# Editing a nanobody against a bacterial RelE/StbE family toxin

An aspartate projects from a loop of this bacterial addiction module toxin, a member of the RelE/StbE family, placing a negative charge beside the aromatic and aliphatic side chains of nearby helices and a strand. This surface is the target site for a nanobody (VHH).

Target sequence: MLKIKYHNLFKKDFKKLVKNGFDDSLLSEVITTLRKQEPLEPKYKDHSLKGKWKPHRECHIKPDVLLVYLIKDDTLILSRLCSHSDL

Starting nanobody: EVQLVESGGRLVRTGGSLRLSCAASGRTFDIHSMGWFRQAPGKEREVVAAISLRSGYTWHADFVKGRFTISRDNAKNTVYLQMNSLKPEDTAVYYCAANDVIFNPDNADYWGQGTQVTVSS

Predicted complex (target, then binder):
């Protein structure tokens, strides 16, 4: 399984969402799948990002909550947990 | 500051059962997740199980394969590790751990002092 690293911005995003009632089990399930390097189910709409975020990927934990992540050197790096408007 | 205190480690026979406890105290409202790691002599520390204090989502390492179960008591800020069908290779110091954010299987923000579990033949 991949190692995991949380960027400081991700930690801030996460704490904000949880304070406002975000169900972290939704995120835990996705992280587990990504750590195994298994494909996410279609409902998560996982895809590559372009521009300043390249080569990051994003998936939809919820319609309005995106996980921005990168897999590099056997490490799953969680970069943001936010809305489209924050990207 | 968060303090984690483990208890319940002792000597047991192969095939036996044991329950470990970890009580969290101090600024516990900031803790999102708790878990257990273990370290056997001459081996690297490894994650055993984790639980979210918000959702109750649990995760267990493959090597425990339904033998160990993590649980919580929200009223007491306490997590437990129920250990069944113990084997000599389960002998280790077991550490309680906690994170400010979602559980990190590679590291933790807070650590207990550890409790020794010894499984005899």
């Amino acid at each position: 399984m991949l190692k995991i690293k949380y960027h400081n911005l991700f930690k801030k995003d996460f704490k904000k969402l949880v304070k406002n009632g975000f169900d972290d089990s939704l995120l835990s399930e996705v992280i587990t799948t990504l750590r195994k390097q298994e494909p996410l189910e279609p409902k998560y709409k996982d895809h590559s990002l372009k521009g300043k975020w390249k080569p990051h990927r994003e998936c939809h934990i919820k319609p309005d909550v995106l996980l921005v992540y990168l897999i590099k050197d056997d490490t799953l790096i969680l970069s943001r947990l936010c809305s489209h408007s924050d990207l | 500051e968060v303090q984690l205190v483990e208890s319940g480690g002792r000597l047991v026979r192969t095939g036996g059962s044991l329950r470990l406890s970890c009580a969290a105290s101090g600024r516990t409202f900031d803790i999102h997740s708790m878990g257990w790691f273990r370290q056997a002599p001459g081996k690297e520390r490894e994650v055993v199980a984790a639980i979210s204090l918000r959702s109750g989502y649990t995760w267990h390492a493959d090597f425990v394969k339904g033998r160990f179960t993590i649980s919580r008591d929200n009223a007491k800020n306490t997590v437990y590790l129920q250990m069944n069908s113990l084997k000599p290779e389960d002998t280790a110091v077991y550490y309680c751990a906690a994170n400010d954010v979602i559980f990190n299987p590679d590291n933790a923000d807070y650590w207990g002092q550890g409790t020794q579990v010894t499984v005899s033949s």

All structures and binding changes here are computed, not measured. Numbering is sequential along each chain and follows no antibody scheme. Each step edits the parent sequence, meaning the best design so far.

## Step 1: H32Y+V101W

Problem: What happens with H32Y+V101W, which puts larger aromatic side chains in CDR1 and CDR3?

Solution: Predicted affinity decreases. In the parent sequence, H32 rests against target F14 and V18 and hydrogen-bonds to D24, while V101 meets target Y6, K11, F14 and K15. The variant cannot be placed reliably. Crowding is plausible, but this step cannot separate the edits.

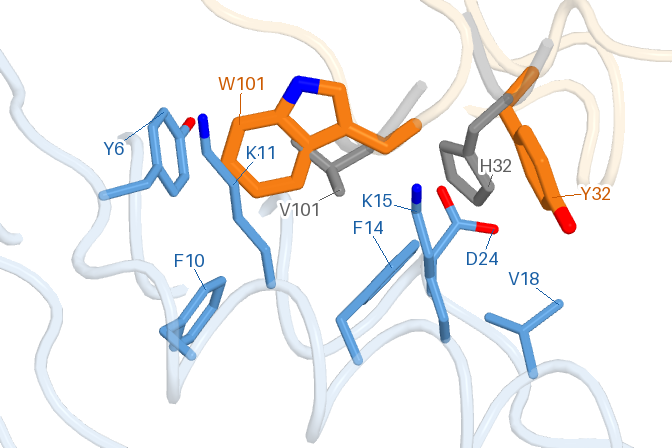
H32Y+V101W near target Y6, F14 and D24, with old side chains gray, new ones orange and target residues blue. Each close-up shows one of several predicted models, with close polar atoms joined by dashes; the description keeps to bonds found in a majority of the models.

## Step 2: V101Y

Problem: How does V101Y fare as a single edit?

Solution: It is predicted to impair binding. The compact valine fits among the target's aromatic rings and lysines, whereas tyrosine yields no dependable arrangement. Its ring may need more room than this spot offers.

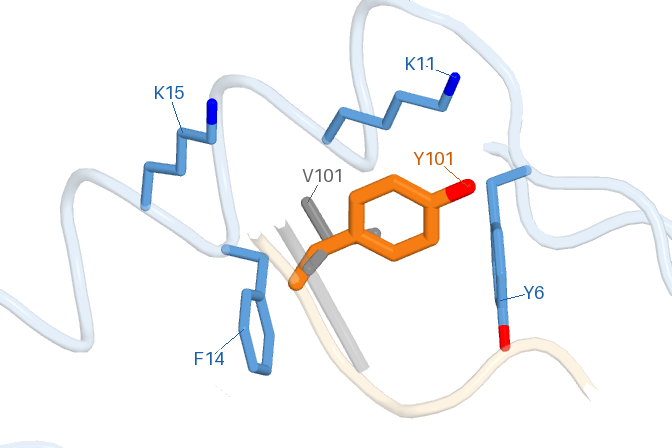
V101Y with target Y6, K11, F14 and K15.

## Step 3: D100A

Problem: What does removing a CDR3 charge with D100A do?

Solution: The modelled interaction gets weaker. D100 only grazes target K15, and the alanine variant's placement is uncertain, so contacts explain little. The aspartate might support the loop's shape or attract the target's lysines from a distance.

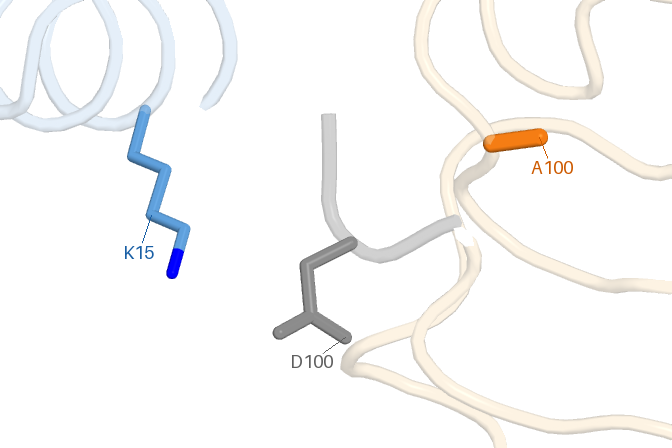
D100A, overlaid on the parent sequence's pose, beside target K15.

## Step 4: I102R

Problem: How does the interface respond to I102R in CDR3?

Solution: The variant comes out behind in the prediction. I102 lies against target Y6, F14, L27 and S28, a largely nonpolar patch. No trustworthy pose emerges with arginine, whose charge would probably be costly to bury there.

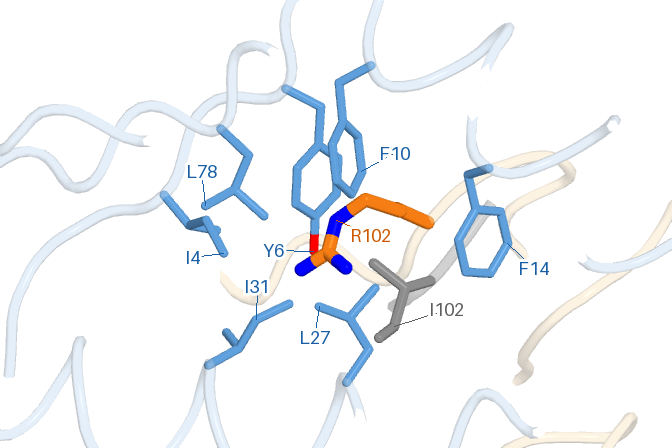
I102R among target residues including Y6, F10, F14 and L27.

## Step 5: H32S

Problem: What follows from H32S, which puts a small polar residue in CDR1?

Solution: Predicted affinity increases, and H32S joins the parent sequence. Serine still touches target F14 but gives up histidine's contact with V18 and hydrogen bond to D24. Those losses do not explain the gain, though a smaller residue may let the neighbouring loops settle more comfortably.

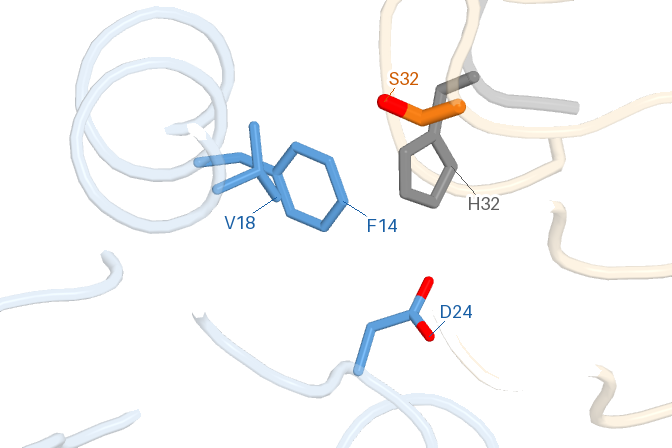
H32S with target F14, V18 and D24.

## Step 6: I102Y

Problem: Does the aromatic ring of I102Y suit CDR3?

Solution: The edit is predicted to impair binding. Isoleucine now nestles among target F10, F14, L27, S28 and I31. The tyrosine variant has no reliable placement, perhaps because a long, rigid side chain with a polar tip fits this patch poorly.

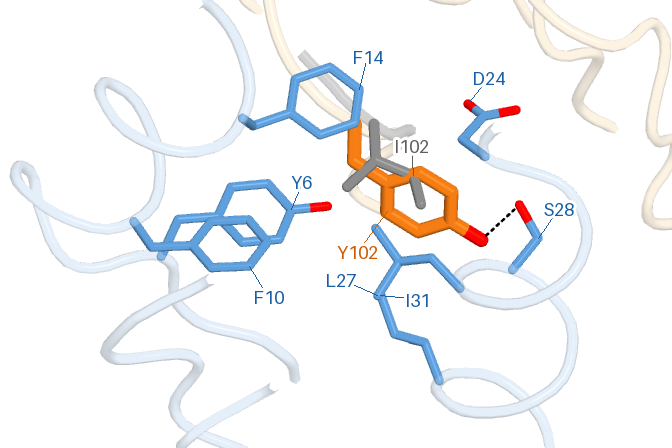
I102Y among target residues including F10, F14, L27 and I31.

## Step 7: S52H+I102Y

Problem: What if that tyrosine comes with a CDR2 histidine, as S52H+I102Y?

Solution: The modelled interaction gets much weaker, and its geometry is uncertain. Besides replacing the isoleucine, the pair removes the serine that hydrogen-bonds to target D24. I102Y alone costs less, which suggests that histidine adds a penalty of its own.

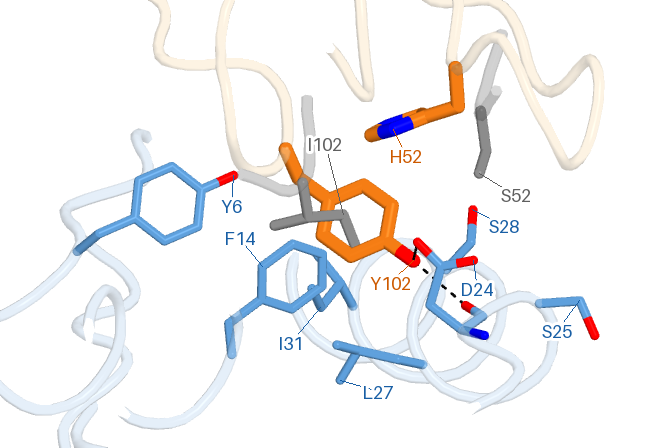
S52H+I102Y near target F14, D24, S25 and L27.

## Step 8: D106V

Problem: What is the effect of D106V, an acidic-to-nonpolar swap in CDR3?

Solution: Predicted affinity drops. D106 lies alongside target K3 and hydrogen-bonds to the backbone of I4. Valine's position is unresolved, but its side chain can neither form hydrogen bonds nor complement lysine's charge, which may account for the loss.

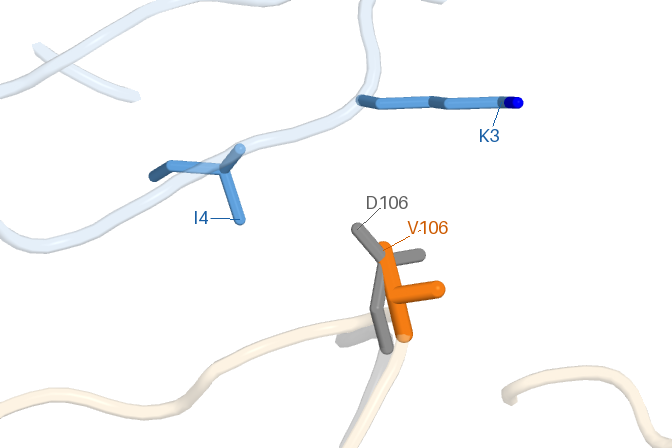
D106V beside target K3 and I4.

## Step 9: S55N

Problem: How does S55N, exchanging one polar CDR2 residue for another, compare?

Solution: It falls behind in the prediction. S55 hydrogen-bonds to target D24 and touches S25. Asparagine gives no settled pose, and its longer amide may not match the spacing that suits a hydroxyl.

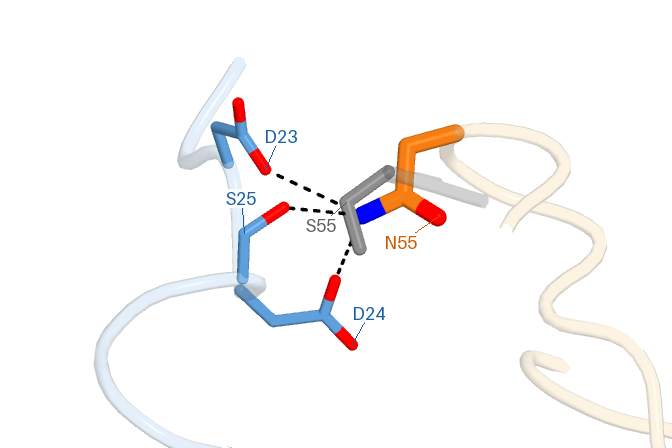
S55N with target D23, D24 and S25.

## Step 10: R54S+I102P

Problem: What comes of editing CDR2 and CDR3 together with R54S+I102P?

Solution: The pair is predicted to improve binding, and both edits are carried forward. Position 54 trades arginine's contact with target V18 for a serine hydrogen bond to D24. Proline at 102 keeps target F14 and picks up Y6, leaving F10, L27, S28 and I31. Nearby, binder F103 gains target I4, while binder V101 loses F14 and K15. The new hydrogen bond or a stiffer CDR3 could be responsible, but neither edit is tested alone.

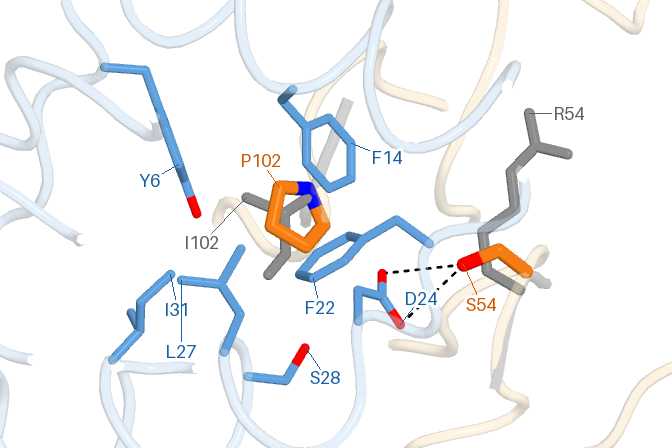
R54S+I102P near target Y6, F14, D24 and L27.

## Step 11: Y57H

Problem: What does Y57H, a change of ring in CDR2, bring?

Solution: Predicted affinity decreases sharply. Y57 spans S25, S28 and E29 on a target helix, whereas histidine reaches only S25. Binder S55 and F103 also lose packing, although P102 gains contacts with target Y6 and F10. The smaller ring seems to cover too little of the helix.

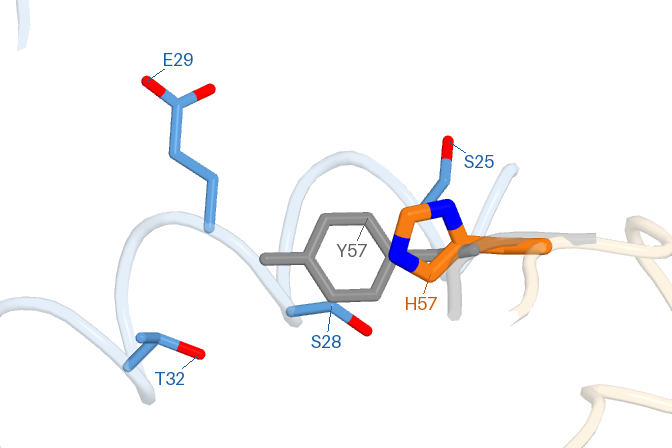
Y57H with target S25, S28, E29 and T32.

## Step 12: A108P

Problem: How does the design respond to A108P, further along CDR3?

Solution: It comes out ahead in the prediction, so A108P enters the parent sequence. Neither alanine nor proline touches the target consistently, leaving no explanation in the contacts. Proline restricts the backbone and may hold the loop in a useful shape.

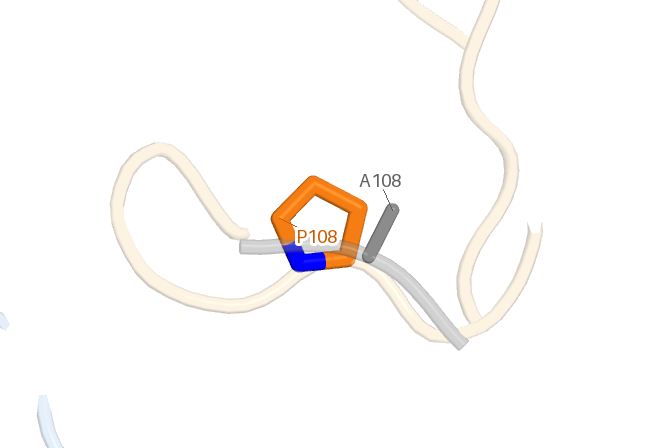
A108P, with no target residue near enough to be drawn.

## Step 13: S55E+V101A

Problem: Where does S55E+V101A, lengthening one side chain and trimming another, leave the design?

Solution: It lands far behind in the prediction, without a credible pose. In the parent sequence, S55 hydrogen-bonds to target D24, and V101 leans on target Y6 and K11. Glutamate could repel D24 and alanine could leave a gap, but their shares are unknown.

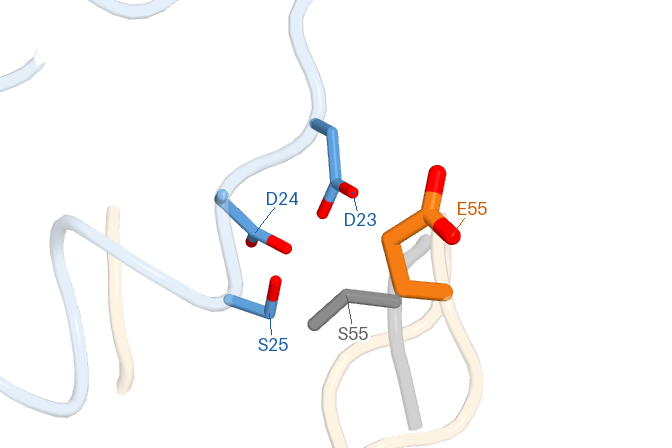
S55E beside target D23, D24 and S25.

## Step 14: Y57K

Problem: What happens when Y57K brings a positive charge to CDR2?

Solution: The modelled interaction weakens greatly. Lysine might in principle pair with target E29, but no convincing arrangement appears. A flexible chain is probably a poor substitute for tyrosine's broad face against target S25, S28 and E29.

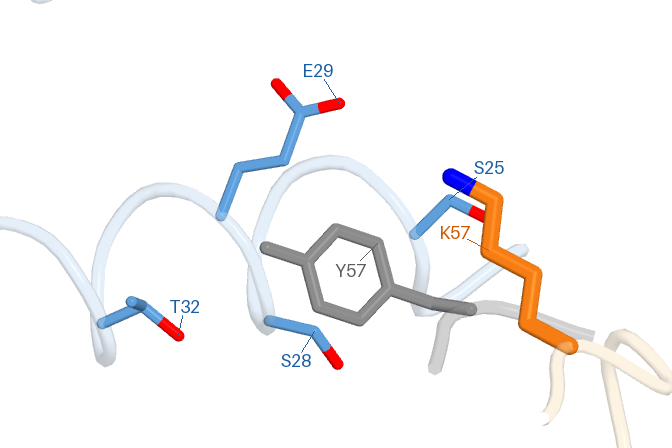
Y57K with target S25, S28, E29 and T32.

## Step 15: Y57D

Problem: And what about a negative charge there, with Y57D?

Solution: It is predicted to impair binding severely. Aspartate hydrogen-bonds to target S25 but loses tyrosine's packing along the helix. CDR3 contacts shift too: D100 gains a salt bridge to target K15, the backbone hydrogen bond to target Y6 passes from F103 to P102, and F103 and P105 leave target I4. Lost helix coverage is again a likely cause.

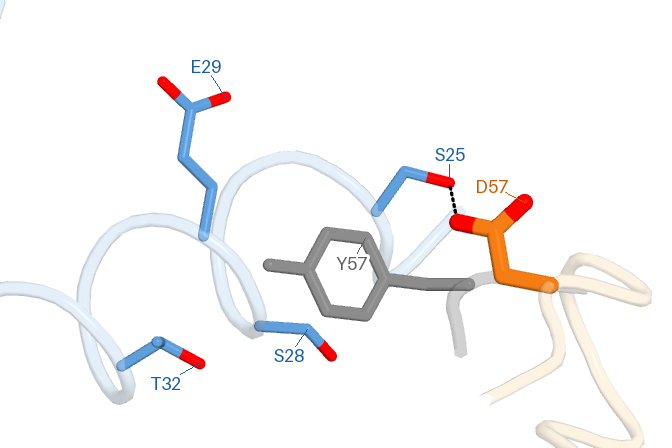
Y57D with target S25, S28, E29 and T32.

## Step 16: D100N+P105I

Problem: How do the CDR3 edits D100N+P105I perform?

Solution: Predicted affinity falls steeply. N100 settles against target K15, where aspartate only brushes K11 and F14. I105 keeps proline's contact with target R35 but not I4, and binder F103 and D106 lose their packing on target I4 and K3, respectively. The loop appears to loosen from the strand, though either edit could contribute.

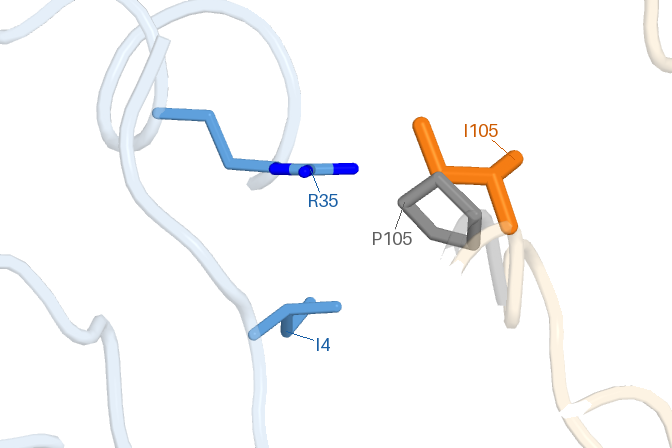
P105I beside target I4 and R35.

## Step 17: V101Y+F103W

Problem: What results from enlarging two CDR3 side chains with V101Y+F103W?

Solution: The modelled interaction gets far weaker. Y101 retains target Y6 and K11 and adds K15, and new backbone hydrogen bonds form to target K15 and Y6. W103 keeps its backbone bond to target Y6 but loses phenylalanine's packing on I4 and R35, while binder P105 also leaves I4. The lost packing may outweigh the additions, although V101Y is also unfavourable in step 2, so tryptophan cannot be singled out.

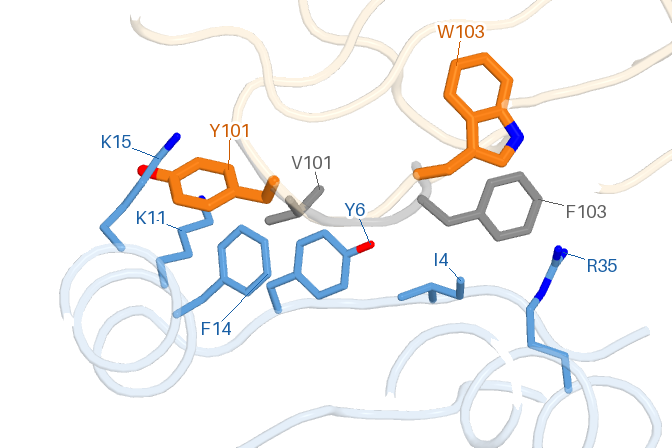
V101Y+F103W near target I4, Y6, K11, K15 and R35.

## The resulting design

The best design overall is H32S+R54S+I102P+A108P. Its predicted binding is far stronger than that of the start, with moderate confidence in the modelled interface.

Final sequence: EVQLVESGGRLVRTGGSLRLSCAASGRTFDISSMGWFRQAPGKEREVVAAISLSSGYTWHADFVKGRFTISRDNAKNTVYLQMNSLKPEDTAVYYCAANDVPFNPDNPDYWGQGTQVTVSS

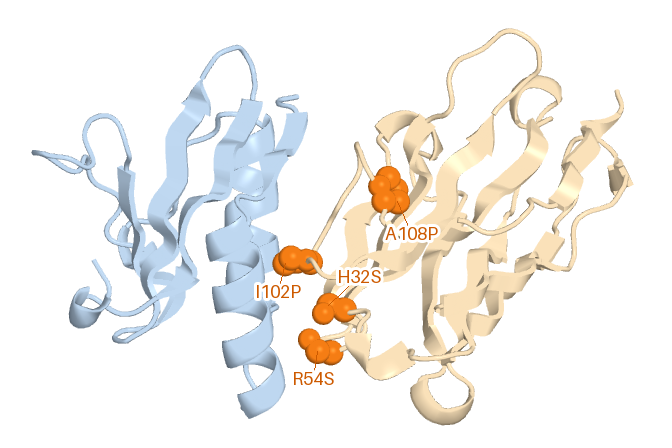
The whole final complex, with the target pale blue, the binder pale orange and side chains that differ from the start as orange spheres.

## What does this target want from a binder?

The predictions favor small hydroxyl side chains around target D24, supplied by binder S52, S54 and S55, and tyrosine at 57 to cover target S25, S28 and E29. Beside target F14, they prefer serine to histidine at binder position 32.

In CDR3, they favor closely fitting nonpolar residues: V101 and P102 against target Y6, and F103 and P105 against target I4 and R35. Hydrogen bonds from the F103 backbone and from D106 tie this loop to the target's strand. Aspartate at 100 and proline at 108 are each preferred to alanine despite little direct contact.

The predictions argue against histidine or charged residues at 57, longer side chains at 52 and 55, bulky ones at 101 and 102, and valine at 106. Several variants gain contacts and still fall far behind, so extra contacts appear to be a poor trade for packing on the target's helix and strand.